Changing a 94-residue minibinder against an addiction module antidote protein

The target is an addiction module antidote protein from Sphingomonadales, possibly a single domain of it.

Target sequence: MSEILEKLLLPLPDIRSLPSVEAKLIIAFRLAVVASQNSYDCLDHLSERLGGRRAATRILILAETIGAAWQEPFQIGRPCSSLTTPDEIWLVAAIRLAAGDNRPGFDSLSHEMLGDCERERIYHDLGNFVAAYSRPRG

Starting binder sequence: SDEEEREAFRELYREYRRELLRRNGLEPFDPASADPSDFFDEEAFDALWDFLDSEDGDEEREAFLASASELSIDDFFPIFTRRNWDAIREALRQ

In silico complex, binder last:
């Protein structure tokens, strides 16, 4: 069987093998989704985890925006799960592209999944999260 | 049409996600059925976060944000690149 098959169907990354910031963003997003879907007030907990209340607020908004835009339920792992999902890997890539202000890269990543309106809304909220995360106290 | 092509991709992506989860022994998690307080108070969660936090300081946050300007689109997960779709379809059949 070909090298291509092995590359295309690689095991899902263990969260502890990712750069720690990426792992933390995945876990924070998982918590945001769980809290949002159960109307649980997690703002204090997320603020502590993300370094400030602005970043916590923005990841909660981002989770709602993605949840509304994704064509199926966005697939997260349990917050303590050691394995990531493909949707979570998409999320980290999308955050990095927004941090670099790379809208064409974000469109290339996302246009087969998401229409124009969905991409516009998500990119906007990604940018707001990145701005808050880069300056968590101010 | 563009919407028909997106639906074809969504179907492929759905199969891809299902197969990856199956290979890794994972069941889909339903966030709406969880009790959030169990996660925020769990000893296992705190241990995982403390491990990650010991490796993440302001330097790593800054490095992550700075590295975004150097991101190559070839670093994306293969399913998100259209030229890989036929190979992915073939891989899923096997």
């Amino acid at each position: 069987m070909s090298e291509i098959l092995e590359k295309l169907l690689l095991p899902l990354p263990d969260i502890r093998s990712l750069p720690s910031v990426e792992a933390k963003l995945i876990i924070a997003f998982r918590l945001a989704v769980v809290a949002s879907q159960n109307s649980y007030d997690c703002l204090d907990h997320l603020s502590e985890r993300l370094g400030g209340r602005r970043a916590a607020t923005r990841i909660l908004i981002l989770a709602e925006t993605i949840g509304a835009a994704w064509q199926e339920p966005f697939q997260i792992g349990r917050p303590c799960s050691s394995l990531t999902t493909p949707d979570e890997i998409w999320l980290v890539a999308a955050i990095r592209l927004a941090a670099g202000d790379n809208r064409p890269g974000f469109d290339s990543l996302s246009h087969e999944m998401l229409g124009d309106c969905e991409r516009e809304r998500i990119y906007h909220d990604l940018g707001n999260f990145v701005a808050a995360y880069s300056r968590p106290r101010g | 049409s563009d919407e028909e092509e997106r639906e074809a991709f969504r179907e492929l992506y759905r199969e891809y996600r299902r197969e990856l989860l199956r290979r890794n022994g994972l069941e889909p998690f339903d966030p709406a059925s969880a009790d959030p307080s169990d996660f925020f108070d769990e000893e296992a969660f705190d241990a995982l976060w403390d491990f990650l936090d010991s490796e993440d300081g302001d330097e790593e946050r800054e490095a992550f944000l700075a590295s975004a300007s150097e991101l190559s689109i070839d670093d994306f997960f293969p399913i998100f690149t259209r030229r890989n779709w036929d190979a992915i379809r073939e891989a899923l059949r096997q």

All structures and effects on binding described here are computed predictions, and none has been tested by experiment.

The first trial made the binder changes P31A, L48V and E55Q. Pro31 had rested against the target's Val33, Val34, Gln37 and Ile76, Leu48 had touched its Arg16, Ile27 and Cys80, and the backbone of Glu55 had hydrogen-bonded to its Ser20. The variant ranked level with the start, which remained the incumbent, or best design so far. Ala31 kept target Val34 and a backbone hydrogen bond to Asn38, while Val48 and Gln55 only grazed the target. The lost contacts apparently mattered little.

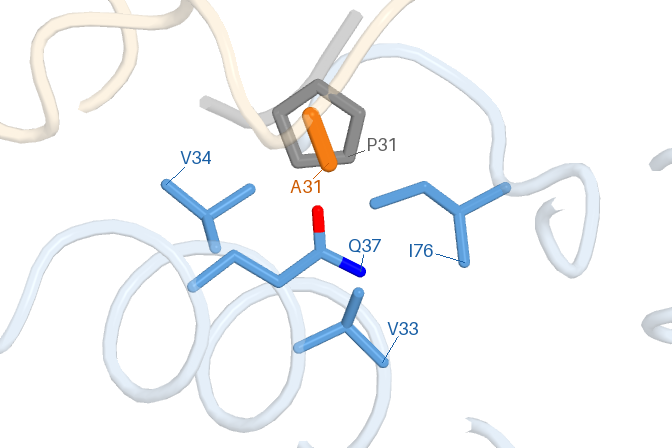
P31A beside target Val33, Val34, Gln37 and Ile76, with the old side chain gray, the new one orange and target residues blue. These views use one predicted model apiece and draw its polar contacts as dashes; the text follows the consensus of the predictions, so the two can differ.

Trial 2 combined Y13H, D56H, L65I and I88N. Tyr13, in the first helix, had hydrogen-bonded to target Asp87, and Asp56 had formed a salt bridge with target Lys24. Leu65 and Ile88 had touched the target's Ser134 and Leu8. This design ranked far lower. His13 lay against target Met113 without bonding to Asp87, and His56 lost steady contact. Histidine is shorter than tyrosine and lacks aspartate's charge, so either loss could have contributed.

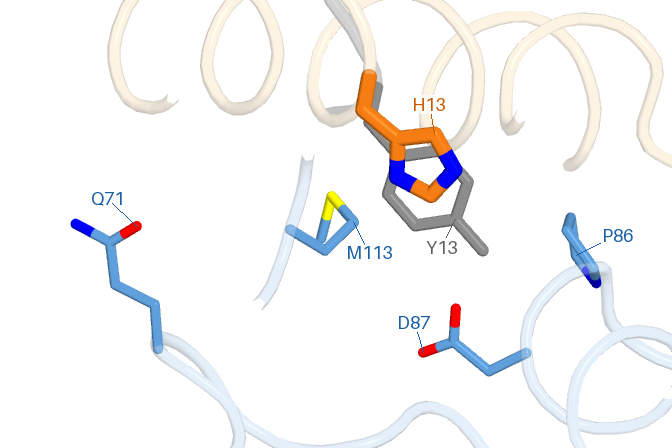
Y13H near target Gln71, Pro86, Asp87 and Met113.

F40Y, A68S and A87S came next. Phe40 had nestled among the target's Leu31, Tyr40, Cys42 and His45, Ala68 had met its Arg96 and Ala99, and Ala87 had skimmed its Leu5 and Leu8. The ranking hardly moved, and the incumbent stayed. The binder's new tyrosine held only target His45, and both serines made glancing contact, suggesting that added hydroxyls offered little here.

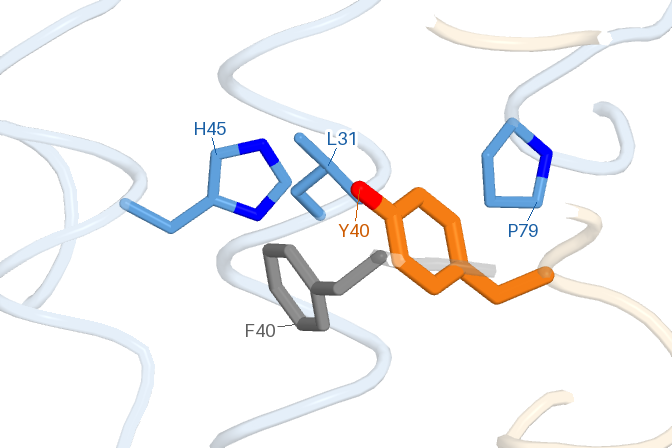
F40Y with target Leu31, His45 and Pro79, the old binder overlaid on the new pose.

Trial 4 paired F40Y with L20F, A34S and L52F. Leu20 had touched target Leu9 and Leu12, Ala34 had brushed target Val34 and Asn38, and Leu52, in the second helix, had lain against target Ala23 and Lys24. It ranked alongside the incumbent and was not kept. Phe52 spread farther across the target, reaching Ile15, Arg16, Ser20 and Ile27, and the binder's Tyr40 hydrogen-bonded to target His45. The contacts do not explain why this brought no gain.

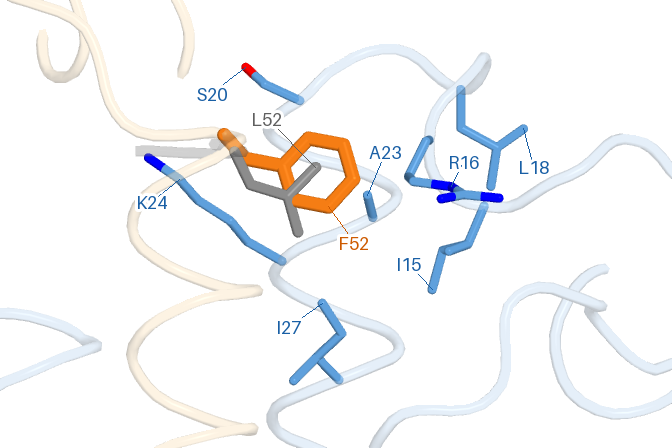
L52F among target Ile15, Arg16, Ser20, Ala23, Lys24 and Ile27.

In trial 5 the changes were W49E, D56W and I73G. Trp49 had covered the target's Lys24, Ile27 and Arg49, Asp56 had paired with its Lys24, and Ile73 had grazed its Gly105. Again the ranking was unchanged, so the incumbent stood. Glu49 and Gly73 made no lasting contact, but Trp56 settled against target Lys24 and Leu50 and hydrogen-bonded to Tyr133. One tryptophan may have compensated for the other, and the Asp56 salt bridge evidently could be spared in this setting.

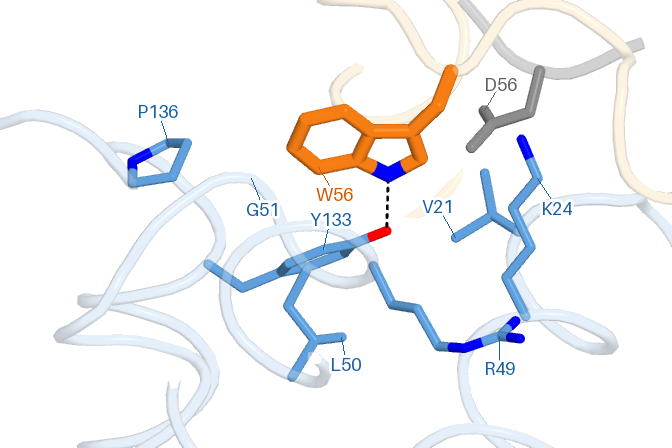
D56W near target Lys24, Leu50 and Tyr133.

Trial 6 introduced L26V, R61L, S69G and F76Y. Leu26 and Arg61 had touched the target's Leu83 and Tyr133, Ser69 had brushed its Gly100, and Phe76 had no regular partner. The design ranked higher and became the incumbent, carrying all four changes forward. Val26 kept target Leu83, Leu61 met Ser134, and Tyr76 reached Val92 and Ala93. The backbone of Gly69 hydrogen-bonded to target Arg96 and Asn102. Glycine allows backbone angles that other residues resist, which may have let this loop fit closer, although no change was tested alone.

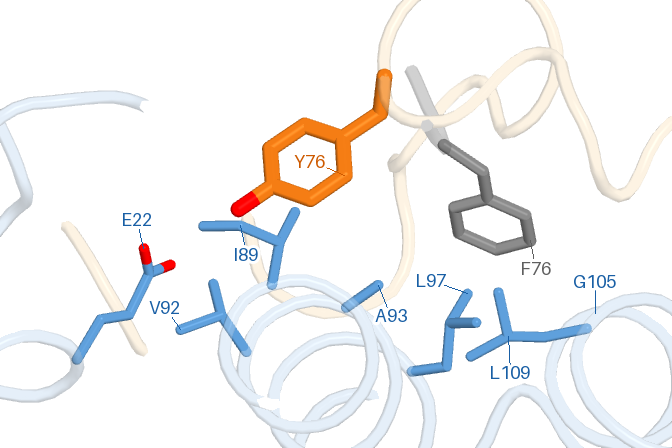
F76Y near target Ile89, Val92, Ala93 and Leu109.

R6W, L21I and L52G followed. Arg6 had leaned on target Glu112, Leu21 on target Thr85 and Pro86, and Leu52 on target Ala23 and Lys24. The result ranked lower. Trp6 still touched target Glu112, Ile21 kept only Pro86, and Gly52 merely grazed Ser20. Glycine removes a side chain's packing and tends to destabilize helices, making L52G a plausible contributor.

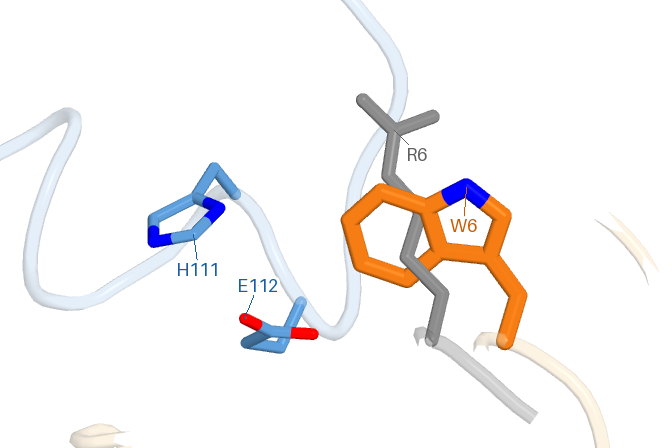
R6W beside target His111 and Glu112.

Trial 8 tried L20A, A34S, F40L and I88V. Leu20 had contacted the target's Leu9, Leu12 and Pro86, Phe40 its Tyr40 and His45, and Ile88 its Leu8, while Ala34 had been marginal. The variant neither rose nor fell appreciably, leaving the incumbent in place. Ala20 nearly lost contact, but Leu40 met target Leu31 and Tyr40, and Val88 retained Leu8. Smaller hydrophobic residues seemed adequate at these sites.

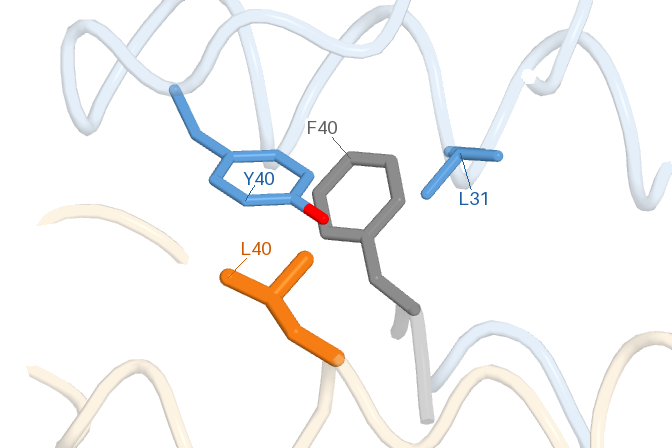
F40L with target Leu31 and Tyr40, the old binder overlaid on the new pose.

Trial 9 made F39Y, A68F and I88Y. Phe39 had sat against the target's Val34 and Pro79, Ala68 against its Ala99, and Ile88 against its Leu8. These changes ranked lower. Tyr39 traded target Val34 for Arg78, Phe68 added Gly100, and Tyr88 added Leu5 and Leu9. The bulkier side chains may have disturbed neighboring contacts, since binder Phe64 left target Ala99, but the cause is uncertain.

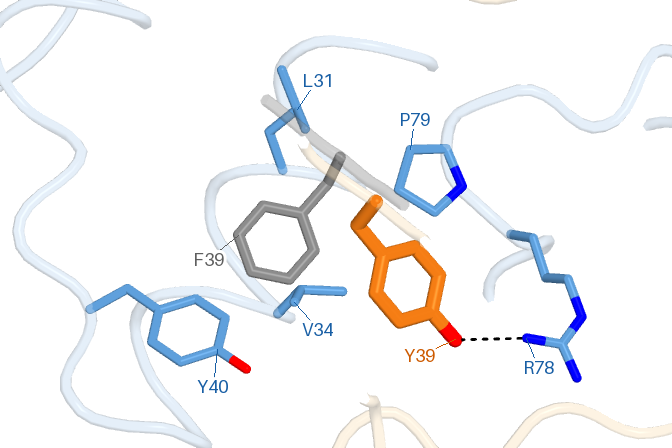
F39Y among target Leu31, Val34, Tyr40, Arg78 and Pro79.

Trial 10 brought together Y16K, G69I, F77L and F80Y. Tyr16 had touched target Leu9, and Gly69 had made its backbone hydrogen bonds. In the same long loop as Gly69, Phe77 had covered the target's Pro86, Ile89 and Trp90, and Phe80 its Trp90 and Leu109. The design ranked far below the incumbent. The pose shifted, Lys16, Ile69 and Leu77 lost steady contact, and Tyr80 touched only target Ile89. The loop probably lost both its backbone fit and its aromatic anchoring.

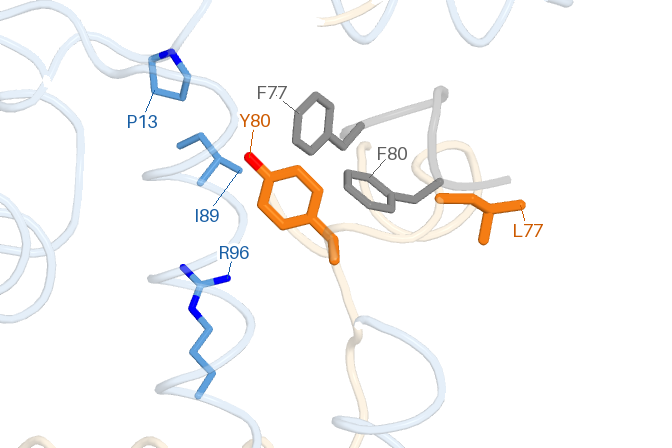
F80Y and F77L with target Pro13, Ile89 and Arg96, the old binder overlaid on the new pose.

Next were L21A, N24R and D74S. Leu21 had lain on target Thr85 and Pro86, Asn24 had hydrogen-bonded to the backbone of target Leu12, and Asp74 had no steady partner. This variant ranked lower. Ala21 lost contact, and Arg24 turned to target Leu83 and the backbone of Thr84. As with L21I, the drop came with reduced packing at position 21, hinting that leucine's shape suited the site.

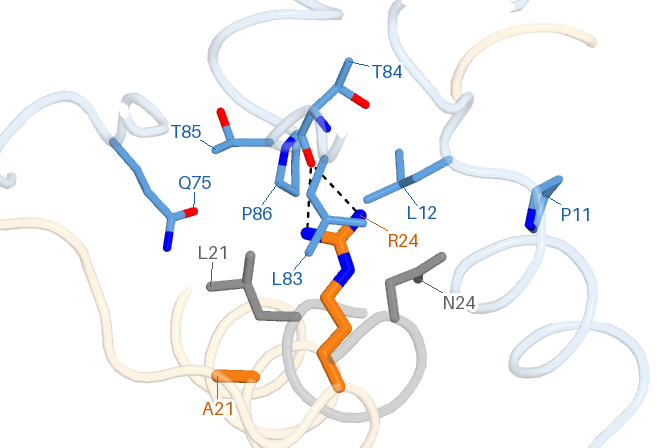
N24R and L21A near target Leu12, Leu83, Thr84, Thr85 and Pro86.

Trial 12 made R17L, F51Q and Y76M. Arg17 had formed salt bridges with the target's Glu72 and Asp87, Phe51 had touched its Arg16, and Tyr76 its Val92 and Ala93. The outcome was effectively a tie, and the incumbent remained. Leu17 kept packing against target Gln75 and Pro86, Gln51 hydrogen-bonded to Arg16, and Met76 lost contact. The salt bridges may have been worth little, as is common where water competes, or the new hydrogen bond may have offset them.

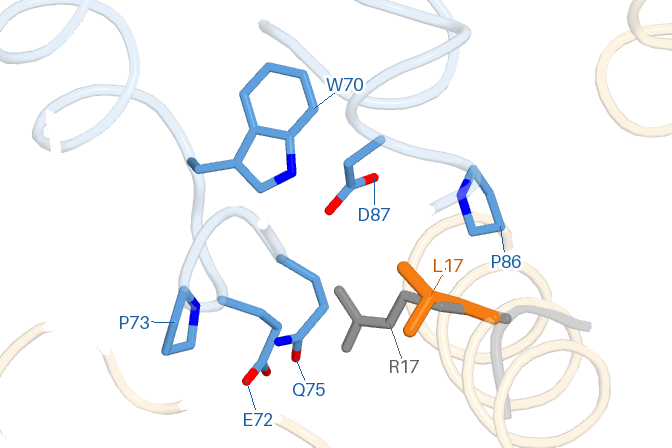
R17L near target Glu72, Gln75, Pro86 and Asp87.

Y13K, L65F, Y76R and I88V made up trial 13. Tyr13 had bonded to the target's Asp87, Leu65 had skimmed its Val130 and Ser134, Tyr76 had rested on its Val92 and Ala93, and Ile88 on its Leu8. The ranking fell far lower. Lys13, like His13 earlier, touched target Met113 but missed Asp87. Arg76 paired with target Glu22 yet sat near the positively charged Arg96. The lost bond and the repulsion are both suspects, and broader packing by Phe65 did not rescue the design.

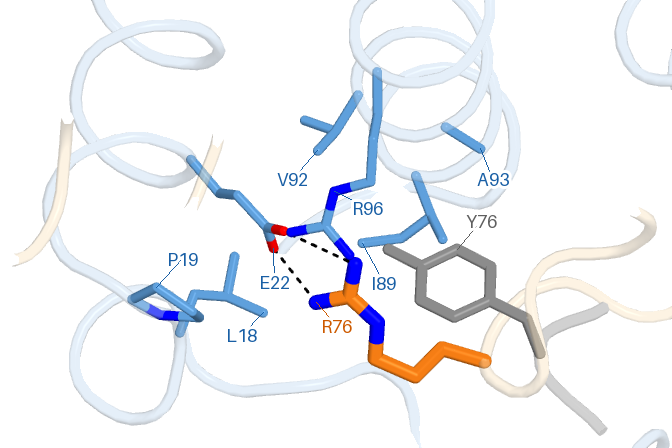
Y76R near target Glu22, Val92, Ala93 and Arg96.

Trial 14 applied A34P, I73L and Y76E. Ala34 had brushed the target's Val34 and Asn38, Ile73 had touched its Gly105, Ser108 and Leu109, and Tyr76 its Val92 and Ala93. It ranked higher, and all three changes passed into the new incumbent. Glu76 formed a salt bridge with target Arg96, Leu73 kept Ser108 and Leu109, and Pro34 stayed marginal. Charge complementarity is a likely explanation, given the arginine result, though proline might also have stiffened its loop.

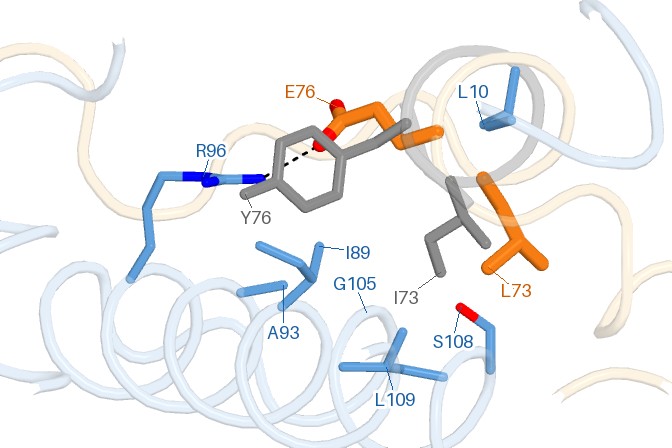
I73L and Y76E near target Ala93, Arg96, Ser108 and Leu109.

Trial 15 used S72D, E76Y and F77P. Ser72 had no regular partner, Glu76 had paired with the target's Arg96, and Phe77 had lain among its Ile89, Trp90, Ala93 and Leu109. The variant ranked lower than the incumbent. Tyr76 touched target Ala93 and Leu109 without the salt bridge, and Pro77 reached only Pro86 and Ile89. Losing the charge pair, the aromatic ring or both probably accounted for the drop.

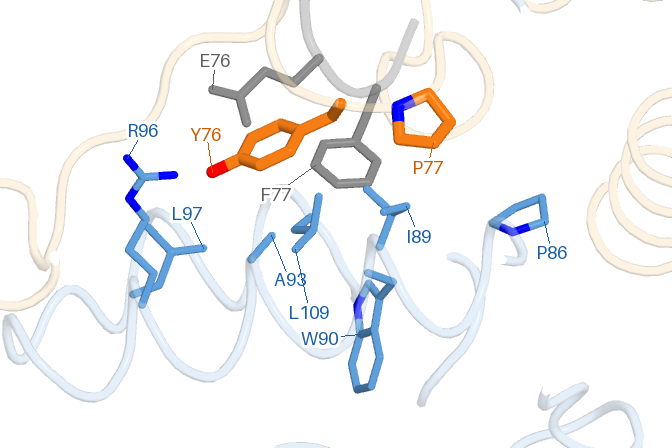
F77P and E76Y near target Pro86, Ile89, Trp90, Ala93, Arg96 and Leu109.

In trial 16 came R23P, F29L, F39L and F77M. Arg23 had touched the target's Leu9, Phe29 its Val34, Ile76, Gly77 and Arg78, and Phe39 its Val34, while Phe77 had filled the patch around its Trp90. This combination ranked far lower. Leu29 kept only target Ile76, Met77 only Ala93, and Leu39 and Pro23 made little or no contact. Smaller surfaces in place of flat rings, together with a helix-breaking proline, probably loosened several regions at once.

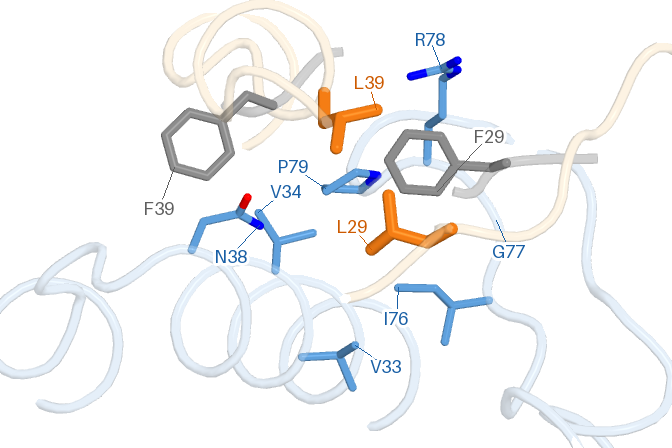
F29L and F39L near target Val34, Ile76, Gly77, Arg78 and Pro79.

Trial 17 made L20A, D30L, F80P and A91Y. Leu20 had met the target's Leu9, Leu12 and Pro86, Phe80 its Trp90 and Leu109, and Ala91 its Leu9, while Asp30 had no steady contact. A lower ranking resulted. Pro80 and Leu30 made no lasting contact, and Tyr91 added target Leu8. Because L20A had been tolerated in trial 8, suspicion falls more on the missing Phe80 ring, though that change was not isolated.

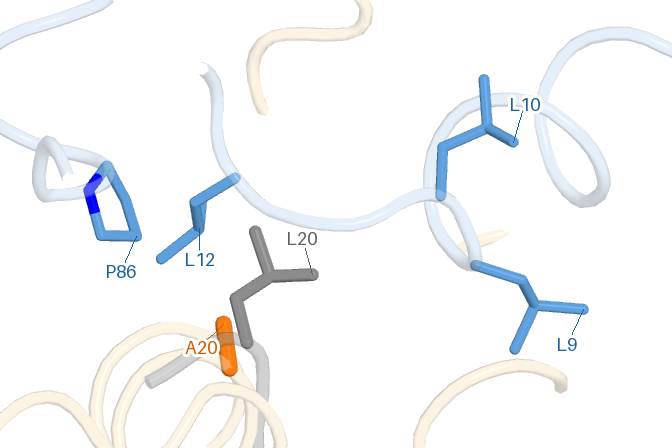
L20A beside target Leu9, Leu10, Leu12 and Pro86.

Trial 18 combined F39L, F51A, L52F and E76P. Phe39 had touched the target's Val34, Phe51 its Arg16, and Leu52 its Ala23 and Lys24, while Glu76 had paired with its Arg96. The design ranked lower. Phe52 spread out as in trial 4 and Leu39 kept target Val34, but Ala51 lost contact and Pro76 only brushed Leu10. The missing salt bridge may again have mattered, alongside the removal of two phenylalanines.

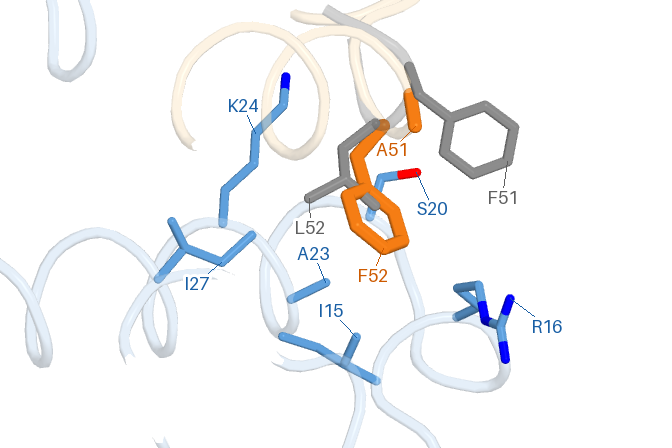
L52F and F51A near target Ile15, Arg16, Ser20, Ala23, Lys24 and Ile27.

The best design overall was that of trial 14, carrying L26V, A34P, R61L, S69G, I73L and F76E. It ranked far higher than the start, and its interface was predicted with confidence.

Final binder sequence: SDEEEREAFRELYREYRRELLRRNGVEPFDPASPDPSDFFDEEAFDALWDFLDSEDGDEELEAFLASAGELSLDDEFPIFTRRNWDAIREALRQ

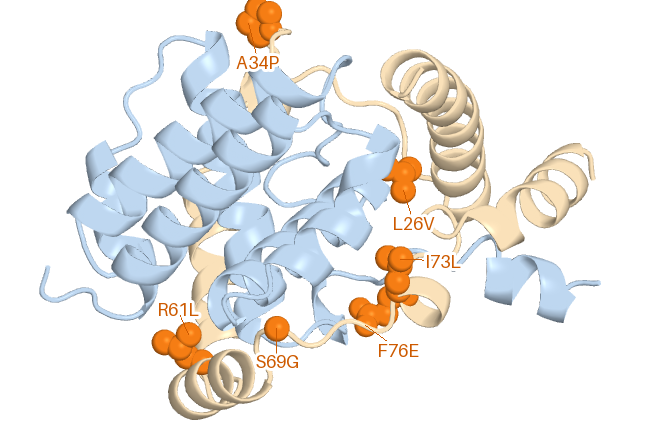
The final complex, with the target pale blue, the binder pale orange and side chains that differ from the start as orange spheres.

The predictions favor a binder whose long loop fits the target from Ile89 to Leu109, with glycine at binder position 69 for backbone hydrogen bonds, glutamate at 76 opposite target Arg96, and phenylalanines at 77 and 80 against target Trp90 and Leu109. Elsewhere they favor Tyr13 bonded to target Asp87, Leu21 on target Thr85 and Pro86, and Phe29 and Phe39 around target Val34. Binder positions 20 and 40 appeared more forgiving, and extra bulk at 52, 65 or 88 brought no predicted benefit. Although changes always came in groups, the results argue for avoiding a positive charge near target Arg96, replacing the anchoring aromatic residues, and putting glycine or proline into helices that contact the target.